The target is histone deacetylase 6, or a portion of it, with this sequence: MAKCDHSEAVQPVPESGVNVSASCEDCGNMDENWVCLHCYKTLCGRFAKEHMLQHSSAAGHQVVLSAADLSTWCYGCDSYVDNDKTQAAKDSAHASKFGN

Our starting binder is a nanobody, numbered sequentially along its chain: QVQLVESGGGLVQAGGSLRLSCAASGSIFKITFMGWYRQAPGKQRELVAVIENWERPFYADSVEGRSTISSDNAKNTVYLQLSSLKPEDTAVYYCNAIARGLSNPLRTRNYWGQGTQVTVSS

Predicted structure:
């Protein structure tokens, strides 16, 4: 796995947890959404209206979690990443996706 | 581009066992989650068991201790062993895979099988 320096900017999961069922905050799209691991906004990805990419460009937030399969993507590295910095968010998302 | 085929359903007496299998085929790049949901008449579809990345199983509370999910990664196949079956386990069991296909290796999609009926008689 390639090293991802951008994962150092991942923030703690909010007390409310990650919600993988949330719609895109900018357009209401229900599918193909991601959660920003810096500010925890939910925004749609490249196969919808790309509001998460716009957010990444405007705010400089690089690491996002897929609501679909809980994988994590880094815009700065242009790749999927997997490391200790993203694990808490993945655990919270797993609980949201499967209940508990 | 990805197809799921279930087998192994049927009629069984309470206390009995069944083994379900599901094979994924087609133009598969990566399967992230694979497993089973079920739906009884008049009820919402509910999780039974899933495997994450061919490694980590997770079970719904209703079947924990009475089911085992296992896999054969080389064949893109999962198995669900159900035991100590009860009449309330009667449902259509659906295979589910969350996967990326070869035509869009970055796009994650849900795939569902046609379902296999499990009927548990008292």
């Amino acid at each position: 796995m390639a090293k991802c320096d951008h994962s150092e900017a991942v923030q703690p999961v909010p007390e409310s947890g990650v919600n993988v069922s949330a719609s895109c905050e900018d357009c209401g799209n229900m599918d193909e959404n991601w959660v920003c691991l810096h500010c925890y906004k939910t925004l749609c990805g490249r196969f919808a209206k790309e509001h998460m990419l716009q957010h990444s460009s405007a705010a400089g937030h690089q690491v996002v979690l897929s609501a679909a399969d809980l994988s994590t993507w880094c815009y700065g590295c242009d790749s999927y990443v997997d490391n200790d910095k993203t694990q808490a968010a993945k655990d919270s998302a797993h609980a949201s996706k499967f209940g508990n | 581009q990805v197809q799921l085929v279930e087998s192994g359903g049927g009629l069984v007496q309470a206390g009995g066992s069944l083994r379900l299998s599901c094979a994924a085929s087609g133009s598969i790049f990566k399967i992230t989650f694979m497993g089973w949901y079920r739906q009884a008449p008049g009820k919402q579809r509910e999780l039974v068991a899933v495997i994450e990345n061919w490694e980590r199983p997770f079970y719904a509370d209703s079947v924990e201790g009475r089911s085992t999910i296992s896999s054969d990664n080389a064949k893109n196949t999962v198995y669900l062993q159900l035991s100590s079956l009860k009449p309330e386990d009667t449902a259509v069991y659906y295979c589910n895979a969350i996967a990326r296909g070869l035509s869009n290796p970055l796009r994650t999609r849900n795939y569902w099988g046609q379902g296999t009926q499990v009927t548990v008689s008292s």

The site spans the target's helical His94, Lys97 and Phe98, its strand residues Trp34, Ser66, Ser71, Trp73 and Tyr80, and loop residues including Glu32, Arg46, Phe47, Ala68 and Asp69. All structures here are modelled, so take every binding effect as a prediction. Each step makes substitutions in the reference, our best binder so far.

## Step 1

We begin with T32L, V50R and E52D. Binder Thr32, in CDR1, hydrogen-bonds to target Asp69. In CDR2, Val50 rests on target Phe98 and Glu52 grazes target His94.

It seems from the prediction that this variant binds far less strongly than the reference. No reliable pose emerges, so we can only guess why: leucine cannot make threonine's hydrogen bond, and arginine may crowd Phe98.

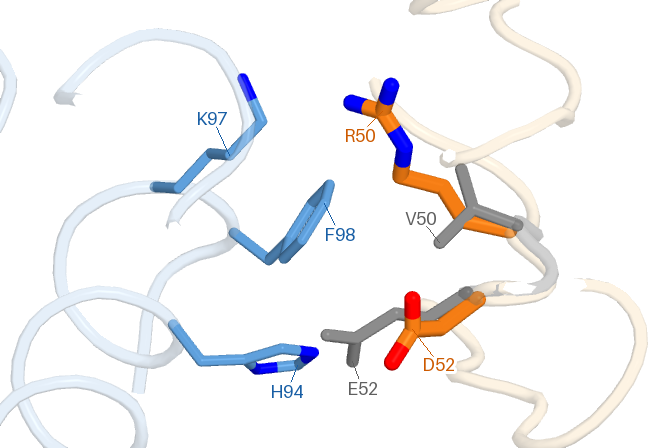
V50R and E52D on the earlier design's pose near target His94 and Phe98, with old side chains gray, new ones orange and target residues blue. Throughout, dashed lines are the polar contacts of just the one model drawn; the text counts only contacts that most of the models share.

## Step 2

Now take F33I, F58H and T108I. Binder Phe33 touches target Asp69, Leu70 and Phe98, while Phe58 lies against His94 and Phe98. Thr108, in CDR3, touches target Ala68 and hydrogen-bonds to Asp69.

This binder is a stronger predicted hit, and becomes the reference. Ile33 gives up Leu70, His58 bonds to the target's Phe98 backbone, and Ile108 trades its hydrogen bond for packing on target Trp34. Binder Glu52 also bonds to His94. Any of these could contribute.

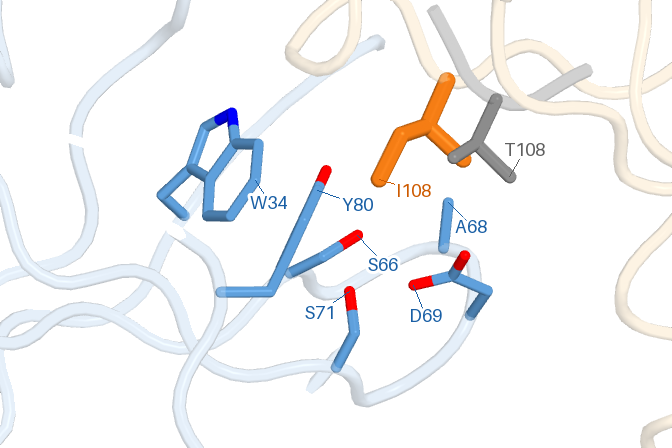
T108I beside target Trp34, Ala68 and Asp69.

## Step 3

Both I98N and L106H fall in CDR3. Binder Ile98 touches target Ala68 and Asp69, and Leu106 sits against target Trp34 and Trp73.

Think of this pair as a predicted downgrade. Asn98 loses Ala68, and His106 leaves Trp34 while bonding to target Arg46. The new bond probably cannot repay the lost hydrophobic packing.

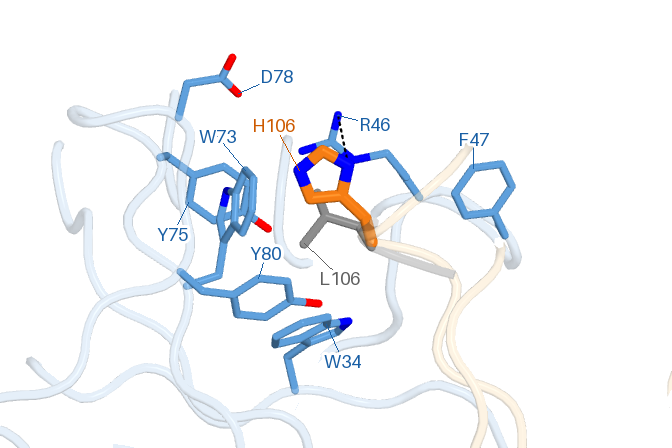
L106H among target Trp34, Arg46, Phe47 and Trp73.

## Step 4

In CDR1 we try T32N and I33V. Binder Thr32 bonds to target Asp69, and Ile33 lies against Asp69 and Phe98.

Computationally, this binder compares very unfavorably with the reference. Asn32 keeps the hydrogen bond, but Val33 hardly reaches either partner, and binder Pro105 slips off target Trp73. Valine may be too short here, though it is not tested alone.

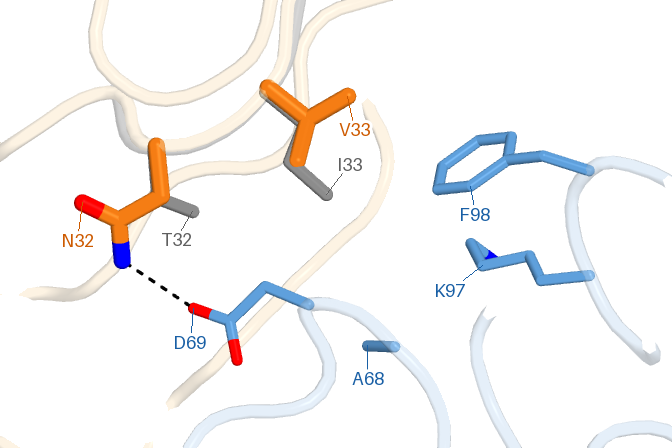
T32N and I33V near target Asp69 and Phe98.

## Step 5

Next come I33F, V50T and L106W. Binder Ile33 and Val50 both touch target Phe98, and Leu106 meets the target's two tryptophans.

This variant seems, in the model, to bind far less strongly. Phe33 touches more of the target and Thr50 stays on Phe98, but Trp106 loses Trp34. Binder Glu52 and His58 lose their hydrogen bonds, so the added bulk may disturb the fit.

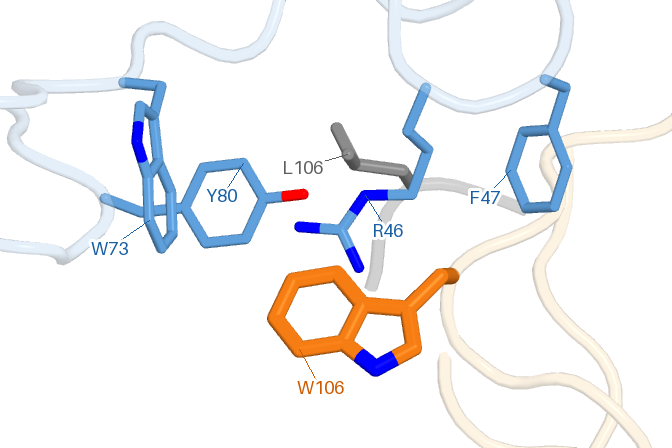
L106W near target Arg46, Phe47 and Trp73, with the old binder laid onto the new pose.

## Step 6

E52D and L106V each remove a carbon. Binder Glu52 bonds to target His94, and Leu106 contacts target Trp34 and Trp73.

The result is a much weaker predicted hit. Asp52 only grazes His94, Val106 misses both tryptophans, and binder Arg100 loses its salt bridge to target Asp69. Both positions appear to need their reach.

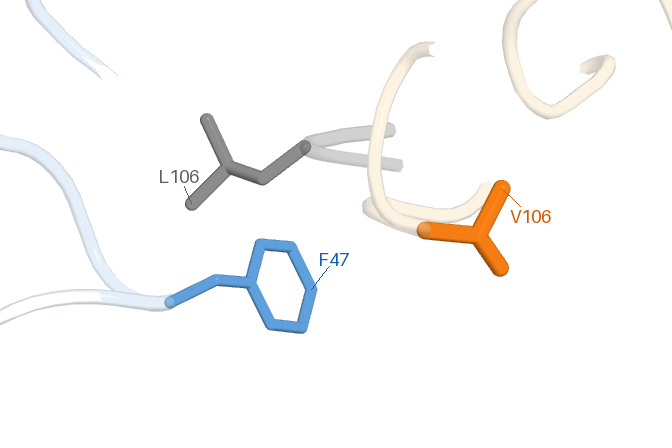
L106V beside target Phe47, with the old binder laid onto the new pose.

## Step 7

Consider V50I with I108V. Binder Val50 touches target Phe98, and Ile108 covers target Trp34, Ala68 and Asp69.

Think of these as roughly neutral for predicted binding, so the reference stays. Ile50 keeps Phe98, and Val108 loses only Ala68. Both positions seem to tolerate a similar branched, nonpolar residue.

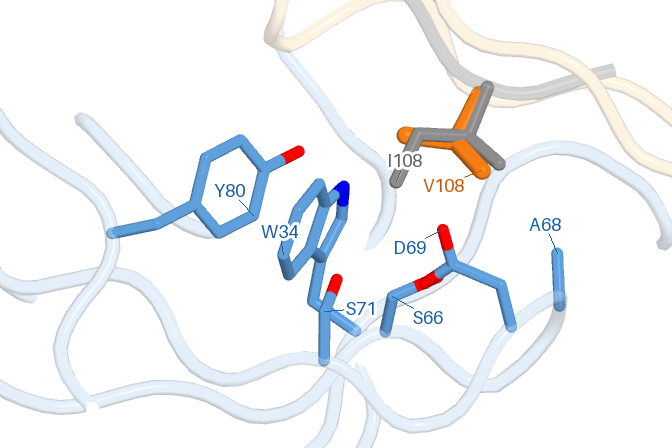
I108V beside target Trp34, Ala68 and Asp69.

## Step 8

Here I108V is paired with R100K. Binder Ile108 sits by target Trp34, while Arg100 forms a salt bridge with target Asp69 and leans on Tyr80.

Computationally, this binder is comparable to the reference, which we keep. Val108 again loses Ala68. Lys100 retains both of arginine's partners and bonds to target Ser71, suggesting that either long, positive side chain serves.

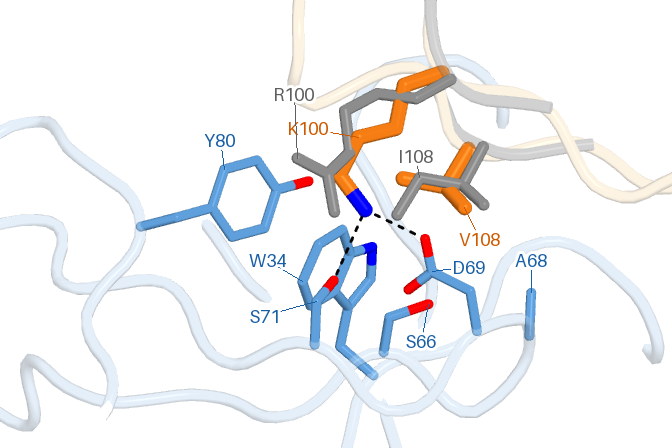
I108V and R100K near target Trp34, Asp69, Ser71 and Tyr80.

## Step 9

Now we combine H58F, R100K and R107I. Binder His58 touches target His94 and bonds to the Phe98 backbone, Arg100 pairs with target Asp69, and Arg107 rests on target Phe47.

Predicted binding seems about as strong as before, and the reference stands. Lys100 holds the salt bridge, Ile107 hardly meets Phe47, and Phe58 keeps the packing without the hydrogen bond. That bond therefore looks dispensable.

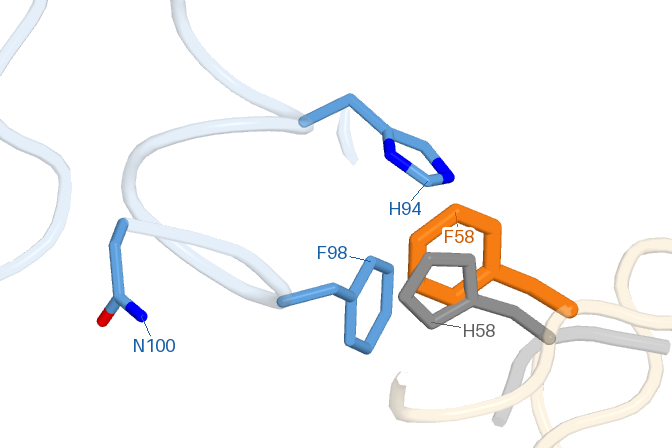
H58F beside target His94, Phe98 and Asn100.

## Step 10

The substitutions are V50P, H58D and L106Q. Binder Val50 and His58 both contact target Phe98, and Leu106 contacts target Trp34 and Trp73.

This binder is a far weaker hit in the prediction. Pro50 still touches Phe98, but Asp58 has no lasting contact and Gln106 loses Trp34. Lost packing is a plausible cause, and proline may also strain its strand.

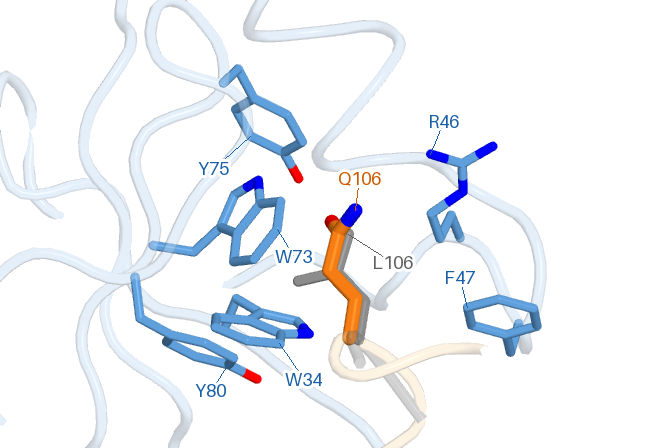
L106Q among target Trp34, Arg46, Phe47 and Trp73.

## Step 11

Take E52D, R56A and R109S. Binder Glu52 bonds to target His94, Arg56 brushes the same residue, and Arg109 forms a salt bridge with target Glu32.

Think of this set as a large predicted downgrade. Asp52 falls short of the hydrogen bond, and neither Ala56 nor Ser109 keeps a stable contact. Losing polar links on both flanks probably explains it.

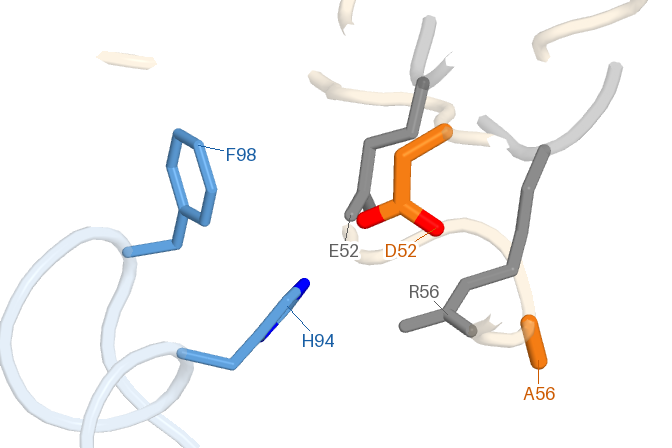
E52D and R56A near target His94 and Phe98.

## Step 12

This time E52D joins R100F and R107K. Binder Glu52, Arg100 and Arg107 engage target His94, Asp69 and Phe47, respectively.

Computationally, the variant compares very unfavorably, and there is no trustworthy pose to inspect. Phenylalanine cannot pair with Asp69's charge, but E52D is also suspect, since every variant carrying it has fared badly.

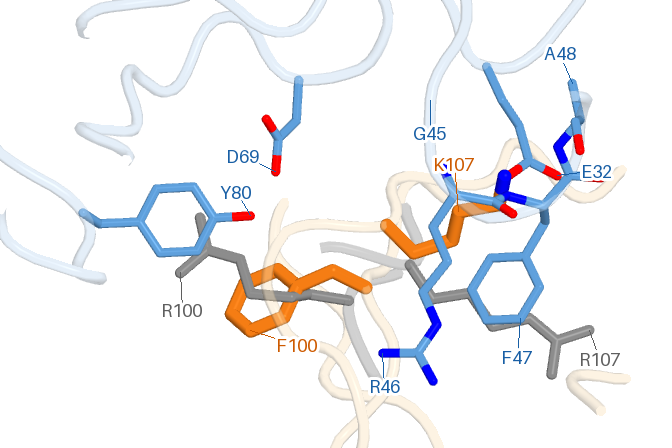
R100F and R107K on the earlier design's pose, near target Phe47, Asp69 and Tyr80.

## Step 13

We turn to H58M and R100L. Binder His58 lies against target His94 and Phe98, and Arg100 engages target Asp69 and Tyr80.

It seems that predicted binding is much weaker. Met58 keeps the packing without the backbone bond, whereas Leu100 scarcely reaches either partner. Since step 9 tolerates losing that bond, position 100 is the likelier cause.

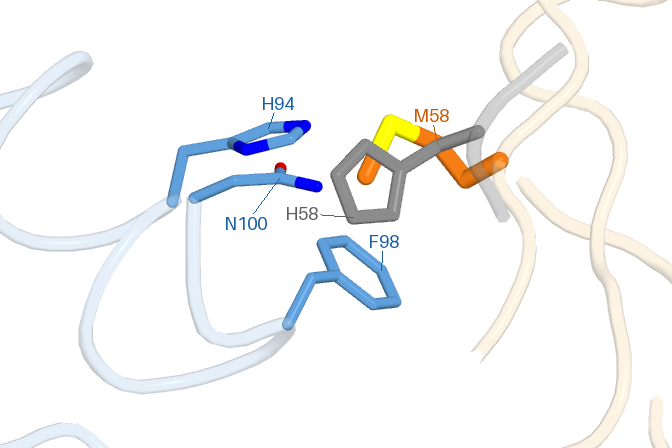
H58M beside target His94, Phe98 and Asn100.

## Step 14

Within CDR3 we try R100K, N104R and R107S. Binder Arg100 pairs with target Asp69, while Asn104 and Arg107 touch target Phe47.

This binder is a weaker predicted hit. Ser107 stays on Phe47, but Arg104 finds no stable partner, Lys100 lacks the salt bridge, and binder Ile33 leaves target Phe98. Perhaps nearby target Arg46 repels Arg104 and shifts the binder.

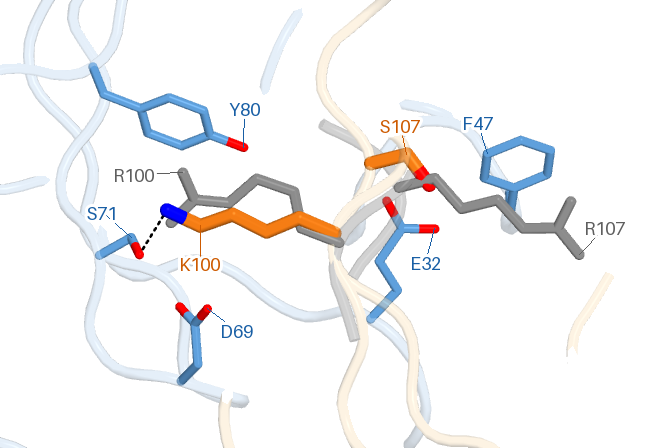
R100K and R107S near target Phe47, Asp69, Ser71 and Tyr80.

## Step 15

Next are L106F and I108R. Binder Leu106 and Ile108 share target Trp34, with Leu106 also on Trp73 and Ile108 on Ala68 and Asp69.

Think of the pair as a large downgrade in predicted binding. Yet Phe106 keeps both tryptophans, and Arg108 gains a salt bridge to Asp69 and bonds to target Ser66, Ser71 and Tyr80. These contacts do not explain the result. Crowding might, since binder Leu47 and Ile98 lose their packing.

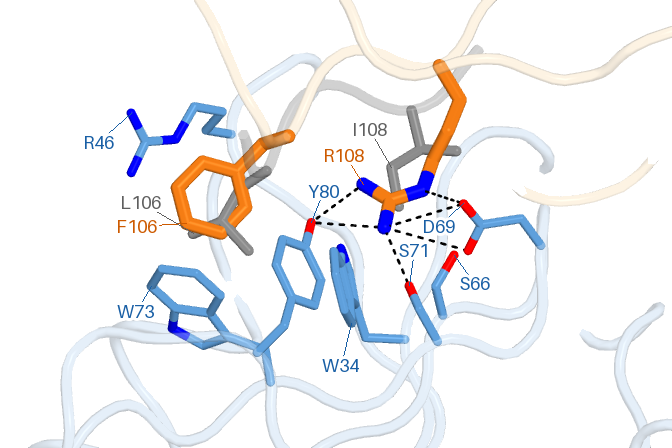
L106F and I108R among target Trp34, Asp69, Trp73 and Tyr80.

## Step 16

Now R100K comes with N104D. Binder Arg100 engages target Asp69 and Tyr80, and Asn104 touches target Phe47.

Computationally, this binder compares favorably, and becomes the reference. Lys100 keeps the salt bridge and bonds to target Ser71, Asp104 pairs with target Arg46, and binder Asn110 bonds to target Glu32. Because R100K appears in neutral variants, the new charge pair is the likelier source of the gain, though N104D is never tested alone.

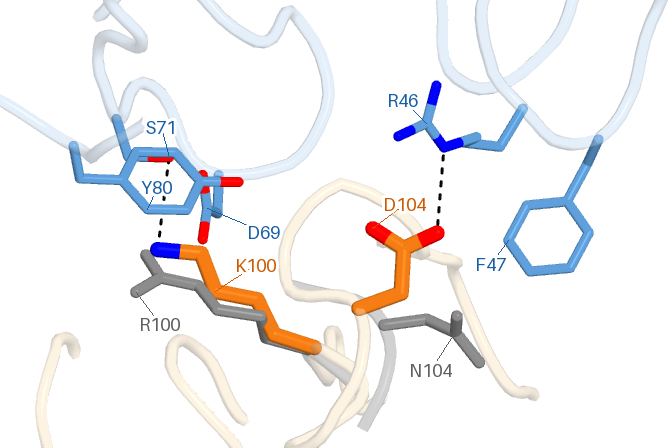
R100K and N104D near target Arg46, Phe47, Asp69 and Ser71.

## Step 17

Consider P105W and L106Q. Binder Pro105 rests on target Trp73 and Tyr80, and Leu106 on target Trp34, Arg46 and Trp73.

The variant seems to bind less strongly in the model. Trp105 keeps a backbone bond to Tyr80 but loses the packing there, Gln106 leaves Trp34, and binder Asp104 loses its salt bridge. The loop probably fits less snugly.

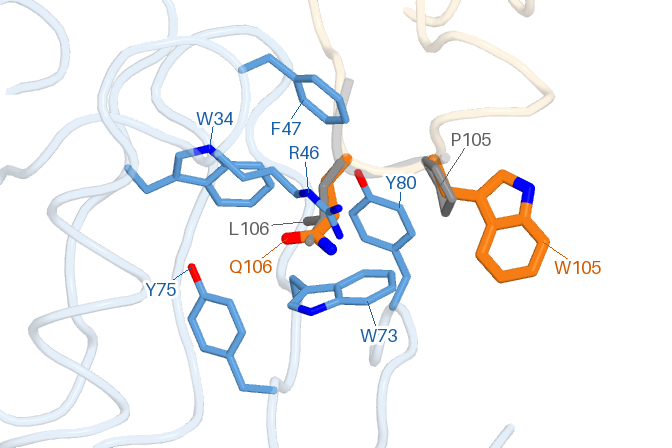
P105W and L106Q among target Trp34, Arg46, Trp73 and Tyr80.

## What this target wants

The best design carries F33I, F58H and T108I from step 2, plus R100K and N104D from step 16. It has a confidently modelled interface and is predicted to bind far better than the start: QVQLVESGGGLVQAGGSLRLSCAASGSIFKITIMGWYRQAPGKQRELVAVIENWERPHYADSVEGRSTISSDNAKNTVYLQLSSLKPEDTAVYYCNAIAKGLSDPLRIRNYWGQGTQVTVSS

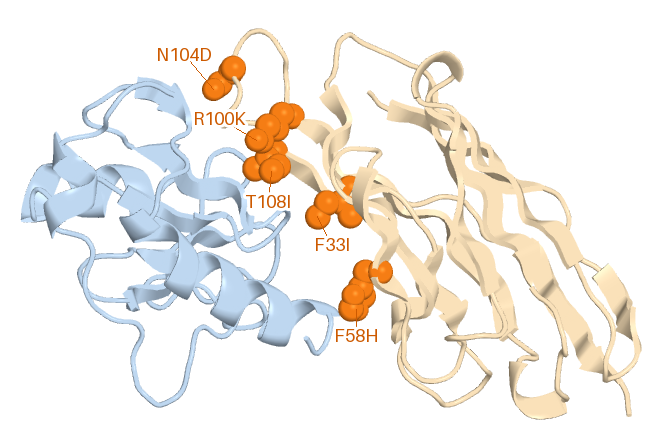
The final complex, with the target pale blue, the binder pale orange and side chains that differ from the start as orange spheres.

The predictions favor a CDR3 that matches the target's charges: lysine or arginine at binder position 100 for Asp69, and aspartate at 104 for Arg46. Around the target's Trp34, Trp73 and Tyr80, they favor proline at binder position 105, leucine at 106, and isoleucine or valine at 108.

At target Phe98, they favor binder Ile33, valine or isoleucine at 50, and histidine or phenylalanine at 58. Binder Glu52 reaches target His94, while Thr32 and Ile98 support the contact with target Asp69.

They disfavor shortening binder residues 33 or 52, removing the charge at 100, placing arginine at 104 or 108, and every replacement tried for Leu106. All of these come from combined substitutions, so their individual costs remain uncertain.